Varying a nanobody against a RelE/ParE family toxin

The starting design was a 113-residue nanobody set against a largely helical face of a bacterial type II toxin-antitoxin system toxin of the RelE/ParE family. All structures and outcomes here were computed, and none was checked by experiment.

Target: MTISAKESVRKDLEDLFDKSEDRLRVWSAVVKAIEAGKYEHLKGNLRMFYRVRVGNYRAVFTRITGGVLVTRIADRKDVYKE

Starting nanobody: QVQLQESGGGLVQPGGSLRLSCAASGTTSSLFTMGWYRQAPGKERELVASIMIGFTPDYAESVEGRFTISRDNVKNTLYLQMNSLKPEDTAMYYCRDFNSDSWGQGTQVTVSS

Predicted starting complex, target first:
């Protein structure tokens, strides 16, 4: 399984965390959850997406050929805002 | 549980090169986010290079262009190629796995004429 992310996800992490160490820790937890199948399939207009929960944060991904593409990470209250 | 062991440090002249290795053992199936830190005497430990699966590597400004982080997934080994070494690179270098929050014991790099 290949795990990839949109360029904007690096900016999402930078917006959430001032310290690189916190960005690395949260990203590791997101990837671990995806590898473990710990995610929920979203419904309706978002049915091509899945949600990962890591503490107060949420990551959103979609499936692609051979893996997944993470498209967003945000605080739980903000994850569905475009 | 992950155990990390660094190697490859040593004494080198300015302008020289070293390659550090960090061999991972134990439960290694989840080594997705790792980094190299260094700590010089009297200074705070600093992150100098990191690798996050899904992204290109990231570097501290002080080492960008001179250091290259890489990972061999078959051997579960993280590398730090250090080129154009300077006296200010002298430090104990530590490898860290962010998934298990594990650290190695460190390997000393000394750059001196």
């Amino acid at each position: 399984m290949t795990i990839s992310a949109k360029e904007s996800v690096r900016k999402d992490l930078e917006d959430l965390f001032d310290k690189s160490e916190d960005r690395l820790r949260v990203w590791s937890a997101v990837v671990k959850a995806i590898e473990a199948g710990k995610y929920e399939h979203l419904k309706g207009n978002l049915r091509m997406f899945y949600r990962v929960r890591v503490g107060n944060y949420r990551a959103v991904f979609t499936r692609i050929t051979g893996g997944v593409l993470v498209t967003r990470i945000a605080d739980r209250k903000d994850v569905y805002k475009e | 549980q992950v155990q990390l062991q660094e190697s490859g440090g040593g004494l080198v002249q300015p302008g020289g090169s070293l390659r550090l290795s960090c061999a991972a053992s134990g439960t290694t199936s989840s080594l997705f986010t790792m980094g190299w830190y260094r700590q010089a005497p009297g200074k705070e430990r600093e992150l100098v290079a990191s690798i996050m699966i899904g992204f290109t590597p990231d570097y501290a400004e002080s080492v960008e262009g001179r250091f290259t982080i890489s990972r061999d997934n078959v051997k579960n080994t993280l590398y730090l190629q250090m080129n154009s070494l300077k006296p200010e690179d002298t430090a104990m270098y530590y490898c860290r796995d962010f998934n298990s929050d594990s650290w190695g014991q460190g390997t000393q790099v000394t750059v001196s004429s």

Residues are numbered sequentially along each chain, not by an antibody scheme. The nanobody lay along the toxin helix that runs from Ser20 to Glu35. In CDR1, Phe32 rested against the toxin's Val31 and Glu35, and Thr33 against its Leu24 and Ser28. CDR2 gathered around the toxin's Leu24 and Trp27, with its Phe55 reaching across to the toxin's Ala5, Val9, Arg10 and Leu13. From CDR3, Phe98 covered the toxin's Glu21, Leu24 and Arg25, while Asn99 met its Ser28 and Lys32. The framework contributed too, with Tyr37 hydrogen bonded to the toxin's Glu21. Each variant was made from the running best and compared with it, and all mutations are in the nanobody.

The first variant, p.Phe32Lys in CDR1, was a far better predicted binder than the start. The phenylalanine had leaned on the toxin's Val31 and Glu35. The lysine gave up the valine but stayed against Glu35 and formed a salt bridge with it. An aromatic ring cannot balance a carboxylate's charge, so the new ion pair is the likely source of the gain. Elsewhere, the nanobody's Asp58 picked up a hydrogen bond to the toxin's Ser20. This became the running best.

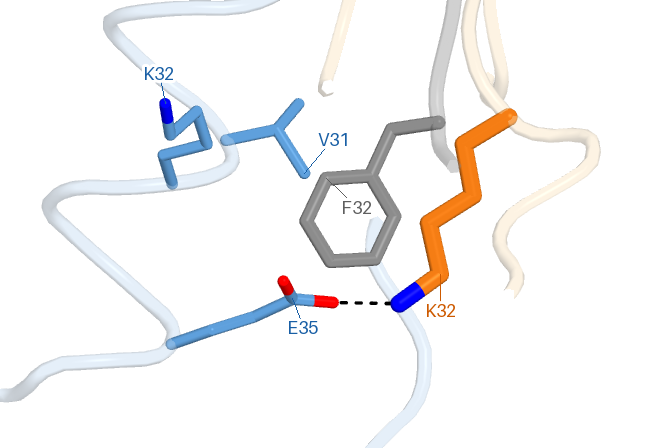
The p.Phe32Lys site with the toxin's Val31, Lys32 and Glu35, showing the old side chain in gray, the new one in orange and target residues in blue. Here and below, any dashes link polar atoms that lie close in one sampled model; the description keeps to bonds found in a majority of the models.

With p.Phe98Lys in CDR3, the modelled interface deteriorated sharply. Phe98 had lain against the toxin's Glu21 and Leu24, its backbone hydrogen bonded to Ser28. The lysine made a salt bridge with Glu21 and touched Leu24 and Arg25, but lost that backbone bond. The ion pair probably could not repay the loss of a broad ring over the leucine, especially with a positive charge now beside the toxin's Arg25. Phe98 stayed.

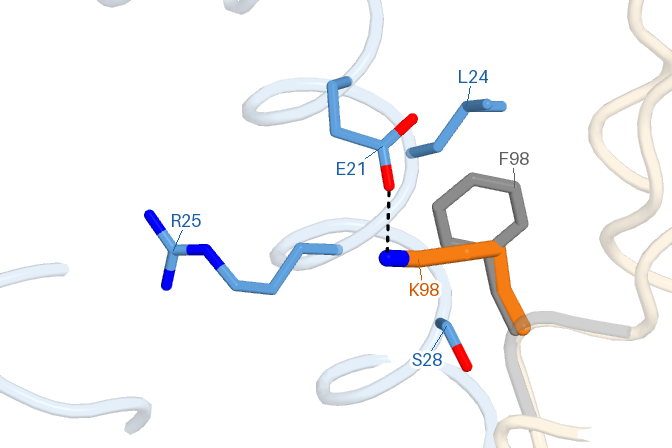
The p.Phe98Lys site with the toxin's Glu21, Leu24, Arg25 and Ser28.

The pair p.Gly54Lys + p.Phe98Ser underperformed badly in silico, and the nanobody could no longer be placed reliably on the toxin. Gly54 in CDR2 had only grazed the toxin's strand at Ile3, Ser4 and Ala5. A lysine there might crowd the strand or strain the loop, while serine at 98 would remove the ring covering the toxin's Leu24. Either could have been responsible, and neither was kept.

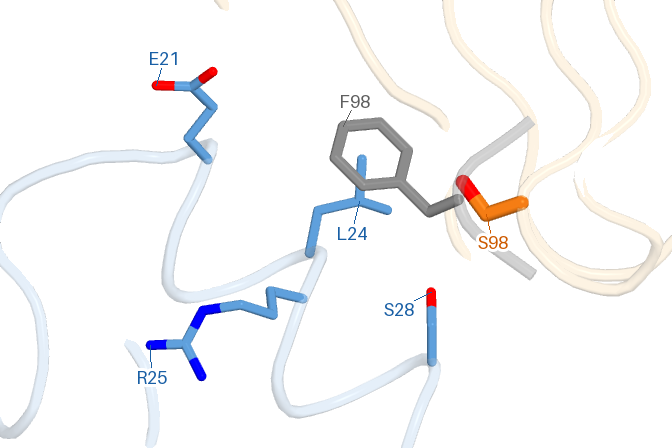
The p.Phe98Ser site with the toxin's Glu21, Leu24, Arg25 and Ser28.

Next, p.Pro57Met in CDR2 gave a poorer predicted binder and was dropped. The proline had just brushed the toxin's Arg10, and the methionine found no consistent contact. The contacts explain little here, though proline may have helped hold the loop in shape.

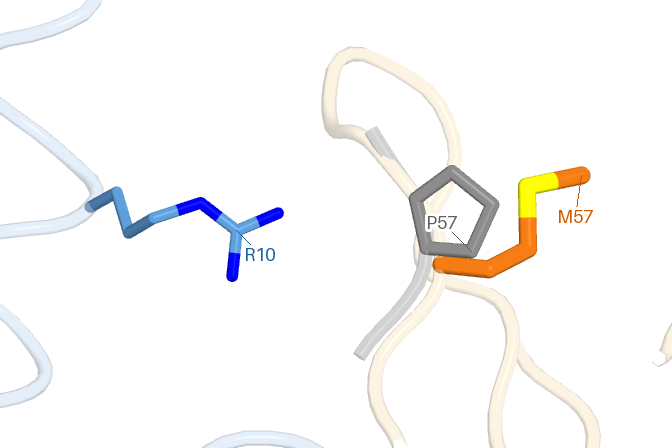
The p.Pro57Met site with the toxin's Arg10.

Under p.Thr33Ser + p.Asn99Thr, the modelled interface deteriorated greatly. Without threonine's methyl group, Ser33 still reached the toxin's Ser28 but no longer its Leu24. In CDR3, Asn99 had made backbone hydrogen bonds to the toxin's Ser28 and Lys32, whereas Thr99 hardly met either. The nanobody's Phe98 also lost its backbone bond to Ser28, and its Arg96 lost a salt bridge with the toxin's Glu21. Both sites loosened, so the blame cannot be divided. The pair was discarded.

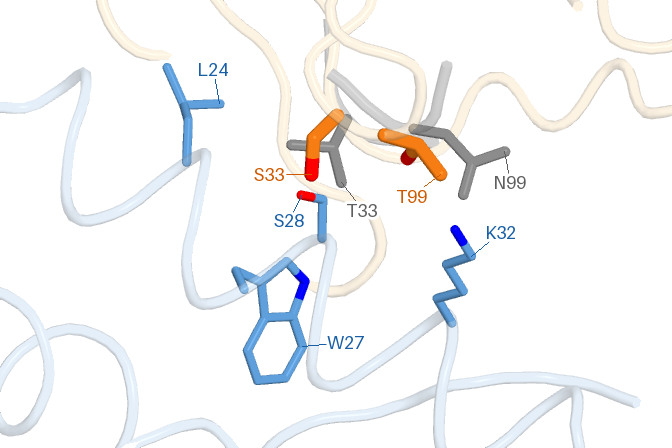
The p.Thr33Ser + p.Asn99Thr sites with the toxin's Leu24, Trp27, Ser28 and Lys32.

The CDR2 mutation p.Thr56Ser left the modelled interface essentially unchanged. Serine reproduced threonine's backbone and side-chain hydrogen bonds to the toxin's Arg10, suggesting that the methyl group added little. The running best kept Thr56.

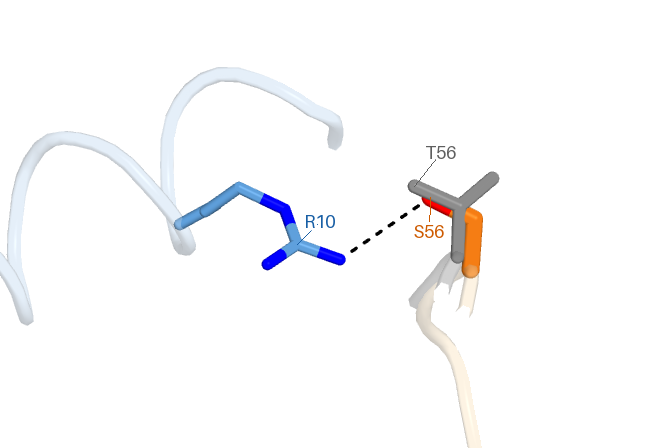
The p.Thr56Ser site with the toxin's Arg10.

The variant p.Ile53Val + p.Asn99Ala outperformed the running best in silico. In CDR2, valine did what isoleucine had done, nestling against the toxin's Ile3 and Val31 with a backbone hydrogen bond to Trp27. Ala99 retained the backbone bonds to the toxin's Ser28 and Lys32 and added close contact with that lysine, although neighbouring Phe98 lost its own bond to Ser28. The visible gain was at 99, where a small residue may sit closer to the helix, but this variant alone could not separate the mutations. Both were carried forward.

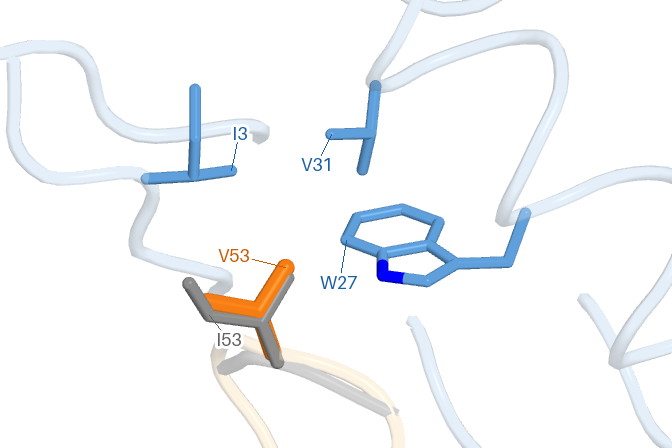
The p.Ile53Val site with the toxin's Ile3, Trp27 and Val31.

A much poorer predicted binder came from p.Ser50Val in CDR2. Both serine and valine touched the toxin's Leu24, and the losses appeared farther away. The nanobody's Val53 left the toxin's Ile3, and Ala99 lost both its contact and its backbone bond with the toxin's Lys32. Valine might seem a natural partner for leucine, but its extra bulk may have nudged the nanobody out of position. Ser50 was retained.

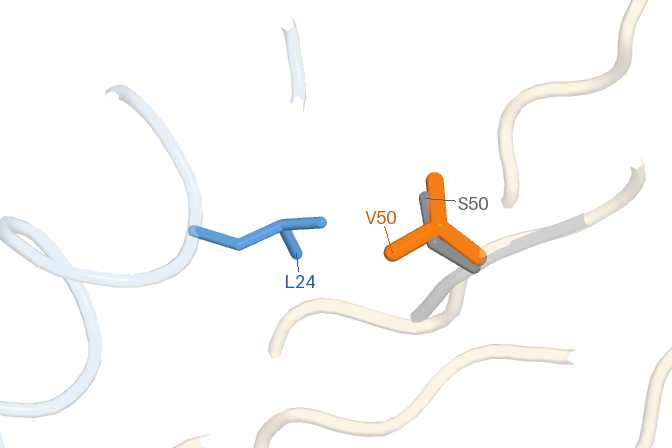
The p.Ser50Val site with the toxin's Leu24.

With p.Thr33Val in CDR1, the modelled interface improved. Valine has almost the shape of threonine, with a methyl in place of the hydroxyl. It preserved the contacts with the toxin's Leu24 and Ser28 and also reached Trp27. A wholly nonpolar group of the same size presumably suited the leucine and tryptophan better. Val33 joined the running best.

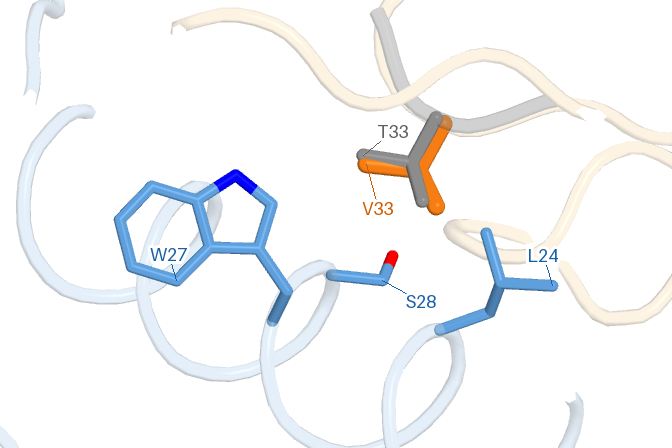
The p.Thr33Val site with the toxin's Leu24, Trp27 and Ser28.

The variant p.Ile51Met was neither a better nor a poorer predicted binder. Either side chain at this CDR2 position had only marginal contact with the toxin's Leu24. The nanobody's Tyr37 lost its hydrogen bond to the toxin's Glu21 without evident cost, and Ile51 stayed.

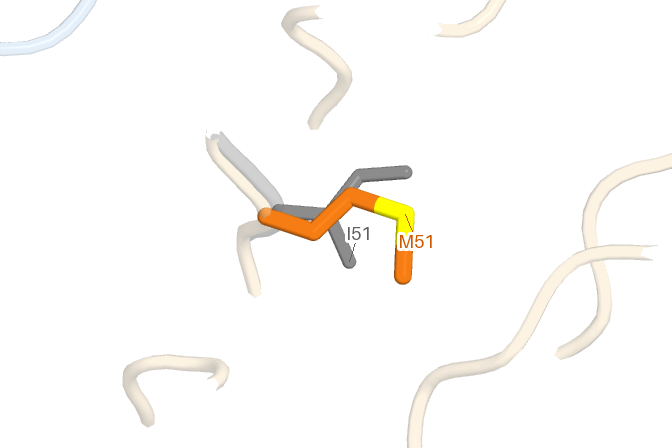
The p.Ile51Met site, with no target residue close enough to be drawn.

Combining p.Val33Pro + p.Asp58Glu produced a far poorer predicted binder, with no dependable placement on the toxin. Val33 had been seated among the toxin's Leu24, Trp27 and Ser28, while Asp58 in CDR2 had only skimmed its Ser20 and Arg23. Proline restricts the backbone and removes an amide hydrogen, which makes it the likelier culprit, but the mutations were not tested separately. Neither was adopted.

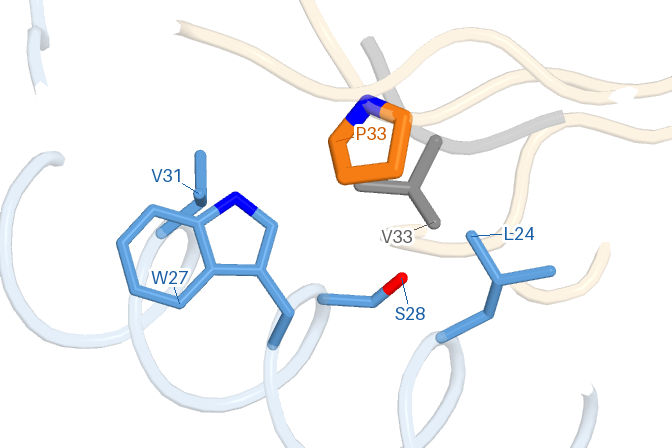
The p.Val33Pro site with the toxin's Leu24, Trp27, Ser28 and Val31.

The CDR2 pair p.Phe55Tyr + p.Thr56Phe underperformed severely in silico and yielded no trustworthy complex. Phe55 had occupied the mostly nonpolar pocket lined by the toxin's Ala5, Val9, Arg10, Leu13 and Trp27, and Thr56 had hydrogen bonded to Arg10. Tyrosine might force a hydroxyl into that pocket, while phenylalanine at 56 would replace a hydrogen-bonding group with a bulky ring. Their separate effects are unknown, and the running best stood.

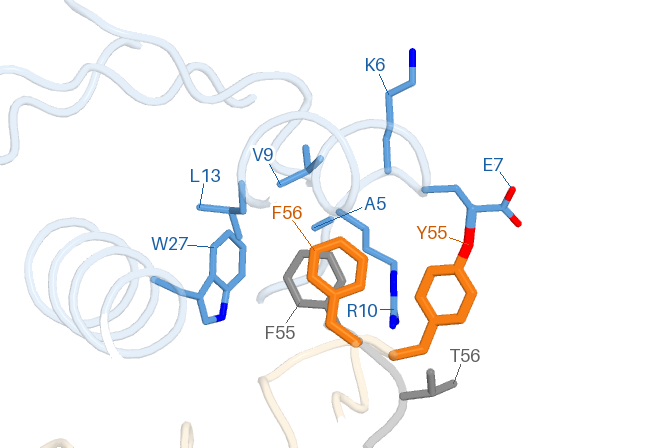
The p.Phe55Tyr + p.Thr56Phe sites with the toxin's Ala5, Val9, Arg10, Leu13 and Trp27.

Taken alone, p.Phe55Leu performed about as well in silico as the running best. Leucine held on to the toxin's Ala5, Val9 and Trp27 but fell short of Arg10 and Leu13. Meanwhile the framework's Leu47 gained contact with the toxin's Ser20 and Leu24, and the nanobody's Asp58 formed a salt bridge with its Arg23. These gains may have offset the smaller side chain. Phe55 was kept.

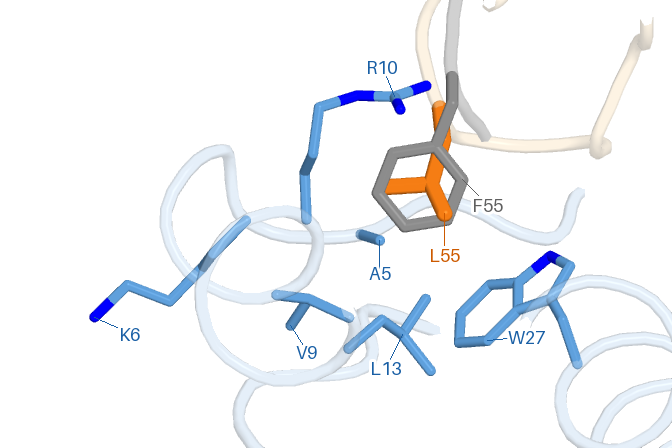
The p.Phe55Leu site with the toxin's Ala5, Val9, Arg10, Leu13 and Trp27.

The modelled interface held steady with p.Ile51Val. Like isoleucine, valine scarcely reached the toxin's Leu24, which together with the methionine result suggested that this side chain plays little part in recognition. The mutation was not taken up.

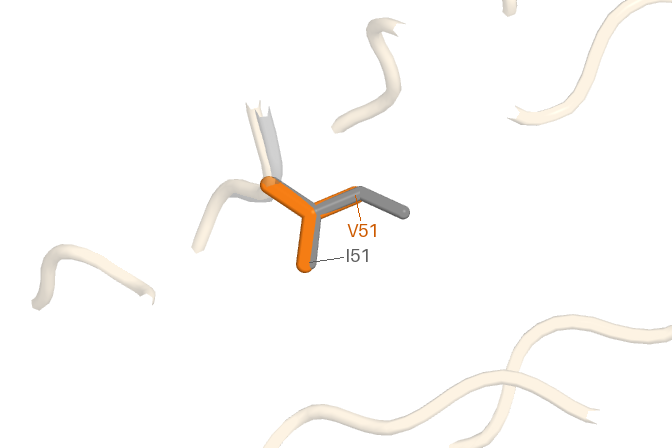
The p.Ile51Val site, with no target residue near enough to appear.

In CDR3, p.Ala99Ser gave a comparable predicted binder. Serine kept the backbone hydrogen bond to the toxin's Ser28 but lost alanine's bond and contact with its Lys32, while the nanobody's Phe98 regained its backbone bond to Ser28. The exchange looked roughly even, and Ala99 remained.

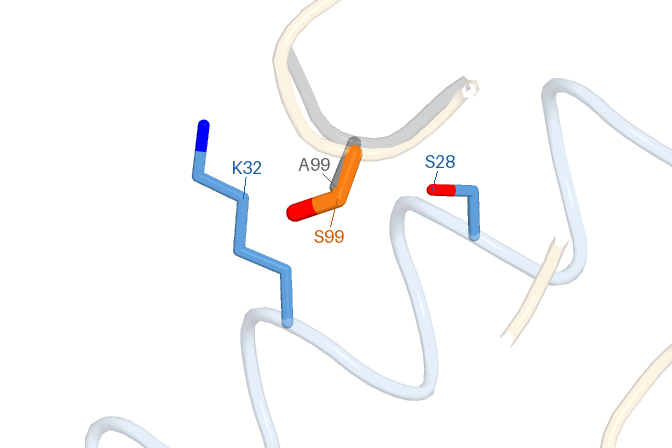
The p.Ala99Ser site with the toxin's Ser28 and Lys32.

The reversion p.Val53Ile made no appreciable difference in silico. Both residues touched the toxin's Ile3 and Val31 and made the backbone bond to Trp27. This points to p.Asn99Ala as the source of the earlier paired gain, with the caveat that position 33 had changed in between. Val53 stayed.

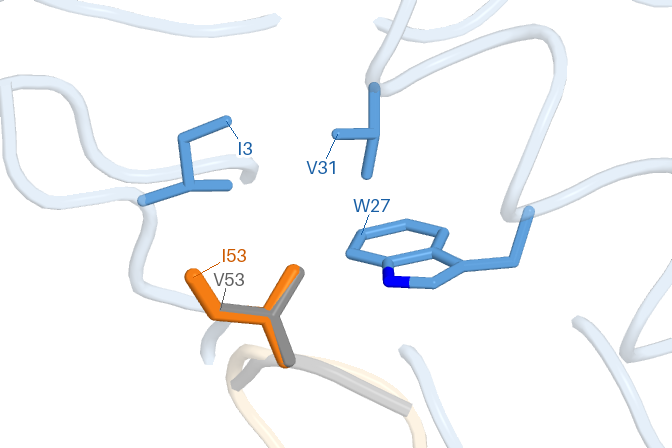
The p.Val53Ile site with the toxin's Ile3, Trp27 and Val31.

With p.Val33Phe, the modelled interface deteriorated markedly. The ring touched the toxin's Trp27 and Ser28 and extended to Val31, but abandoned Leu24. The nanobody's Lys32 no longer lay against the toxin's Glu35, and Ala99 lost its backbone bonds to the toxin's Ser28 and Lys32. The ring was probably too large and pushed the neighbouring loops off the helix. Val33 was retained.

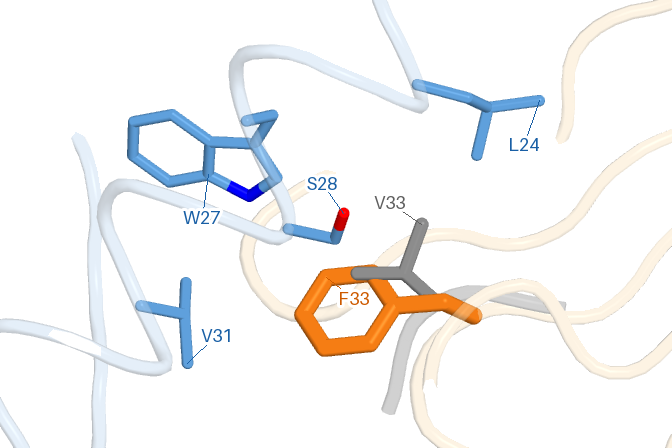
The p.Val33Phe site with the toxin's Leu24, Trp27, Ser28 and Val31.

The variant p.Phe55Met matched the running best in silico. Methionine reached the toxin's Ala5, Arg10, Leu13 and Trp27, missing only Val9. As with leucine, a sizeable nonpolar side chain seemed sufficient without being aromatic. Phe55 remained in place.

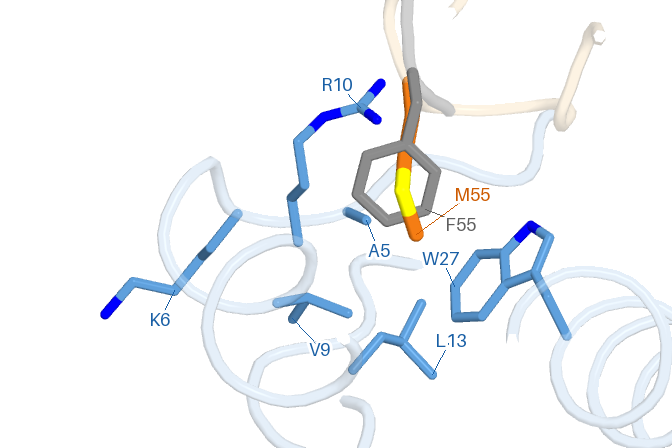
The p.Phe55Met site with the toxin's Ala5, Val9, Arg10, Leu13 and Trp27.

Tried again on the updated running best, p.Thr56Ser gave an equivalent predicted binder. The backbone and side-chain hydrogen bonds to the toxin's Arg10 again survived, and Thr56 was left as it was.

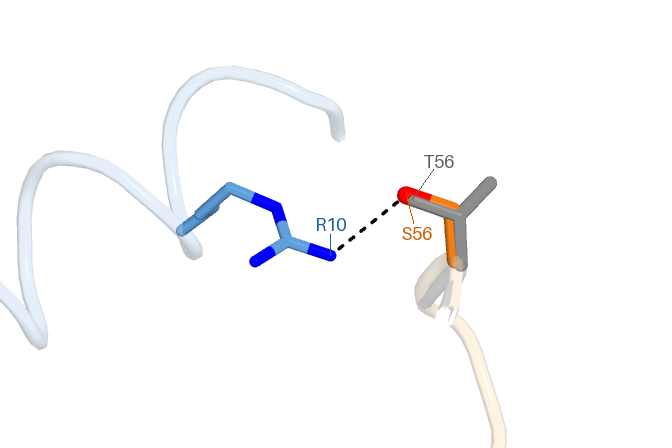
The p.Thr56Ser site in the updated design, with the toxin's Arg10.

The best design overall carried p.Phe32Lys + p.Thr33Val + p.Ile53Val + p.Asn99Ala. It was a far better predicted binder than the start, and its interface was modelled with confidence.

Final nanobody: QVQLQESGGGLVQPGGSLRLSCAASGTTSSLKVMGWYRQAPGKERELVASIMVGFTPDYAESVEGRFTISRDNVKNTLYLQMNSLKPEDTAMYYCRDFASDSWGQGTQVTVSS

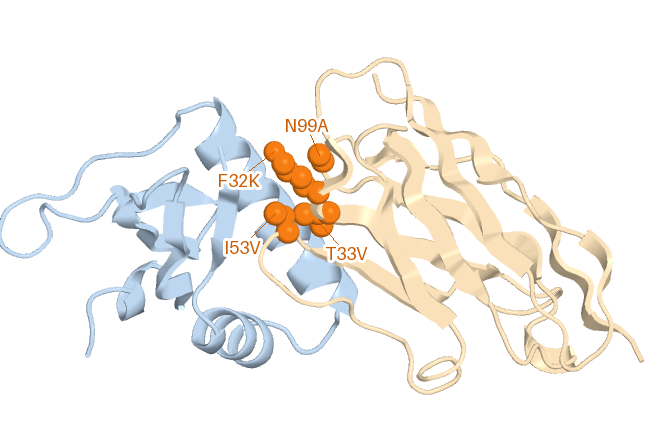
The whole final complex, with the toxin in pale blue, the nanobody in pale orange and the side chains that differ from the start as orange spheres.

Against this toxin, the predictions favor close nonpolar cover of its Leu24 and Trp27, with polar contacts around the edge. On the nanobody, that means a lysine at 32 to pair with the toxin's Glu35, a compact valine at 33, and phenylalanine at 98 over the toxin's Leu24 and Arg25. Position 55 can fill the pocket beside the toxin's Trp27 with phenylalanine, leucine or methionine, and 53 takes valine or isoleucine. Threonine or serine at 56 supplies hydrogen bonds to the toxin's Arg10, while alanine or serine at 99 lets the backbone meet its Ser28. Position 51 tolerated both nonpolar alternatives tried.

The predictions argue against added bulk at 33 or 50, lysine at 98, and methionine in place of Pro57. The paired mutations that underperformed are best avoided as combinations, since their individual effects remain unresolved. In these models, a salt bridge helped at the end of the contact helix but not in place of the ring over Leu24, and extra hydrophobicity helped where the side chain already had the size to fit.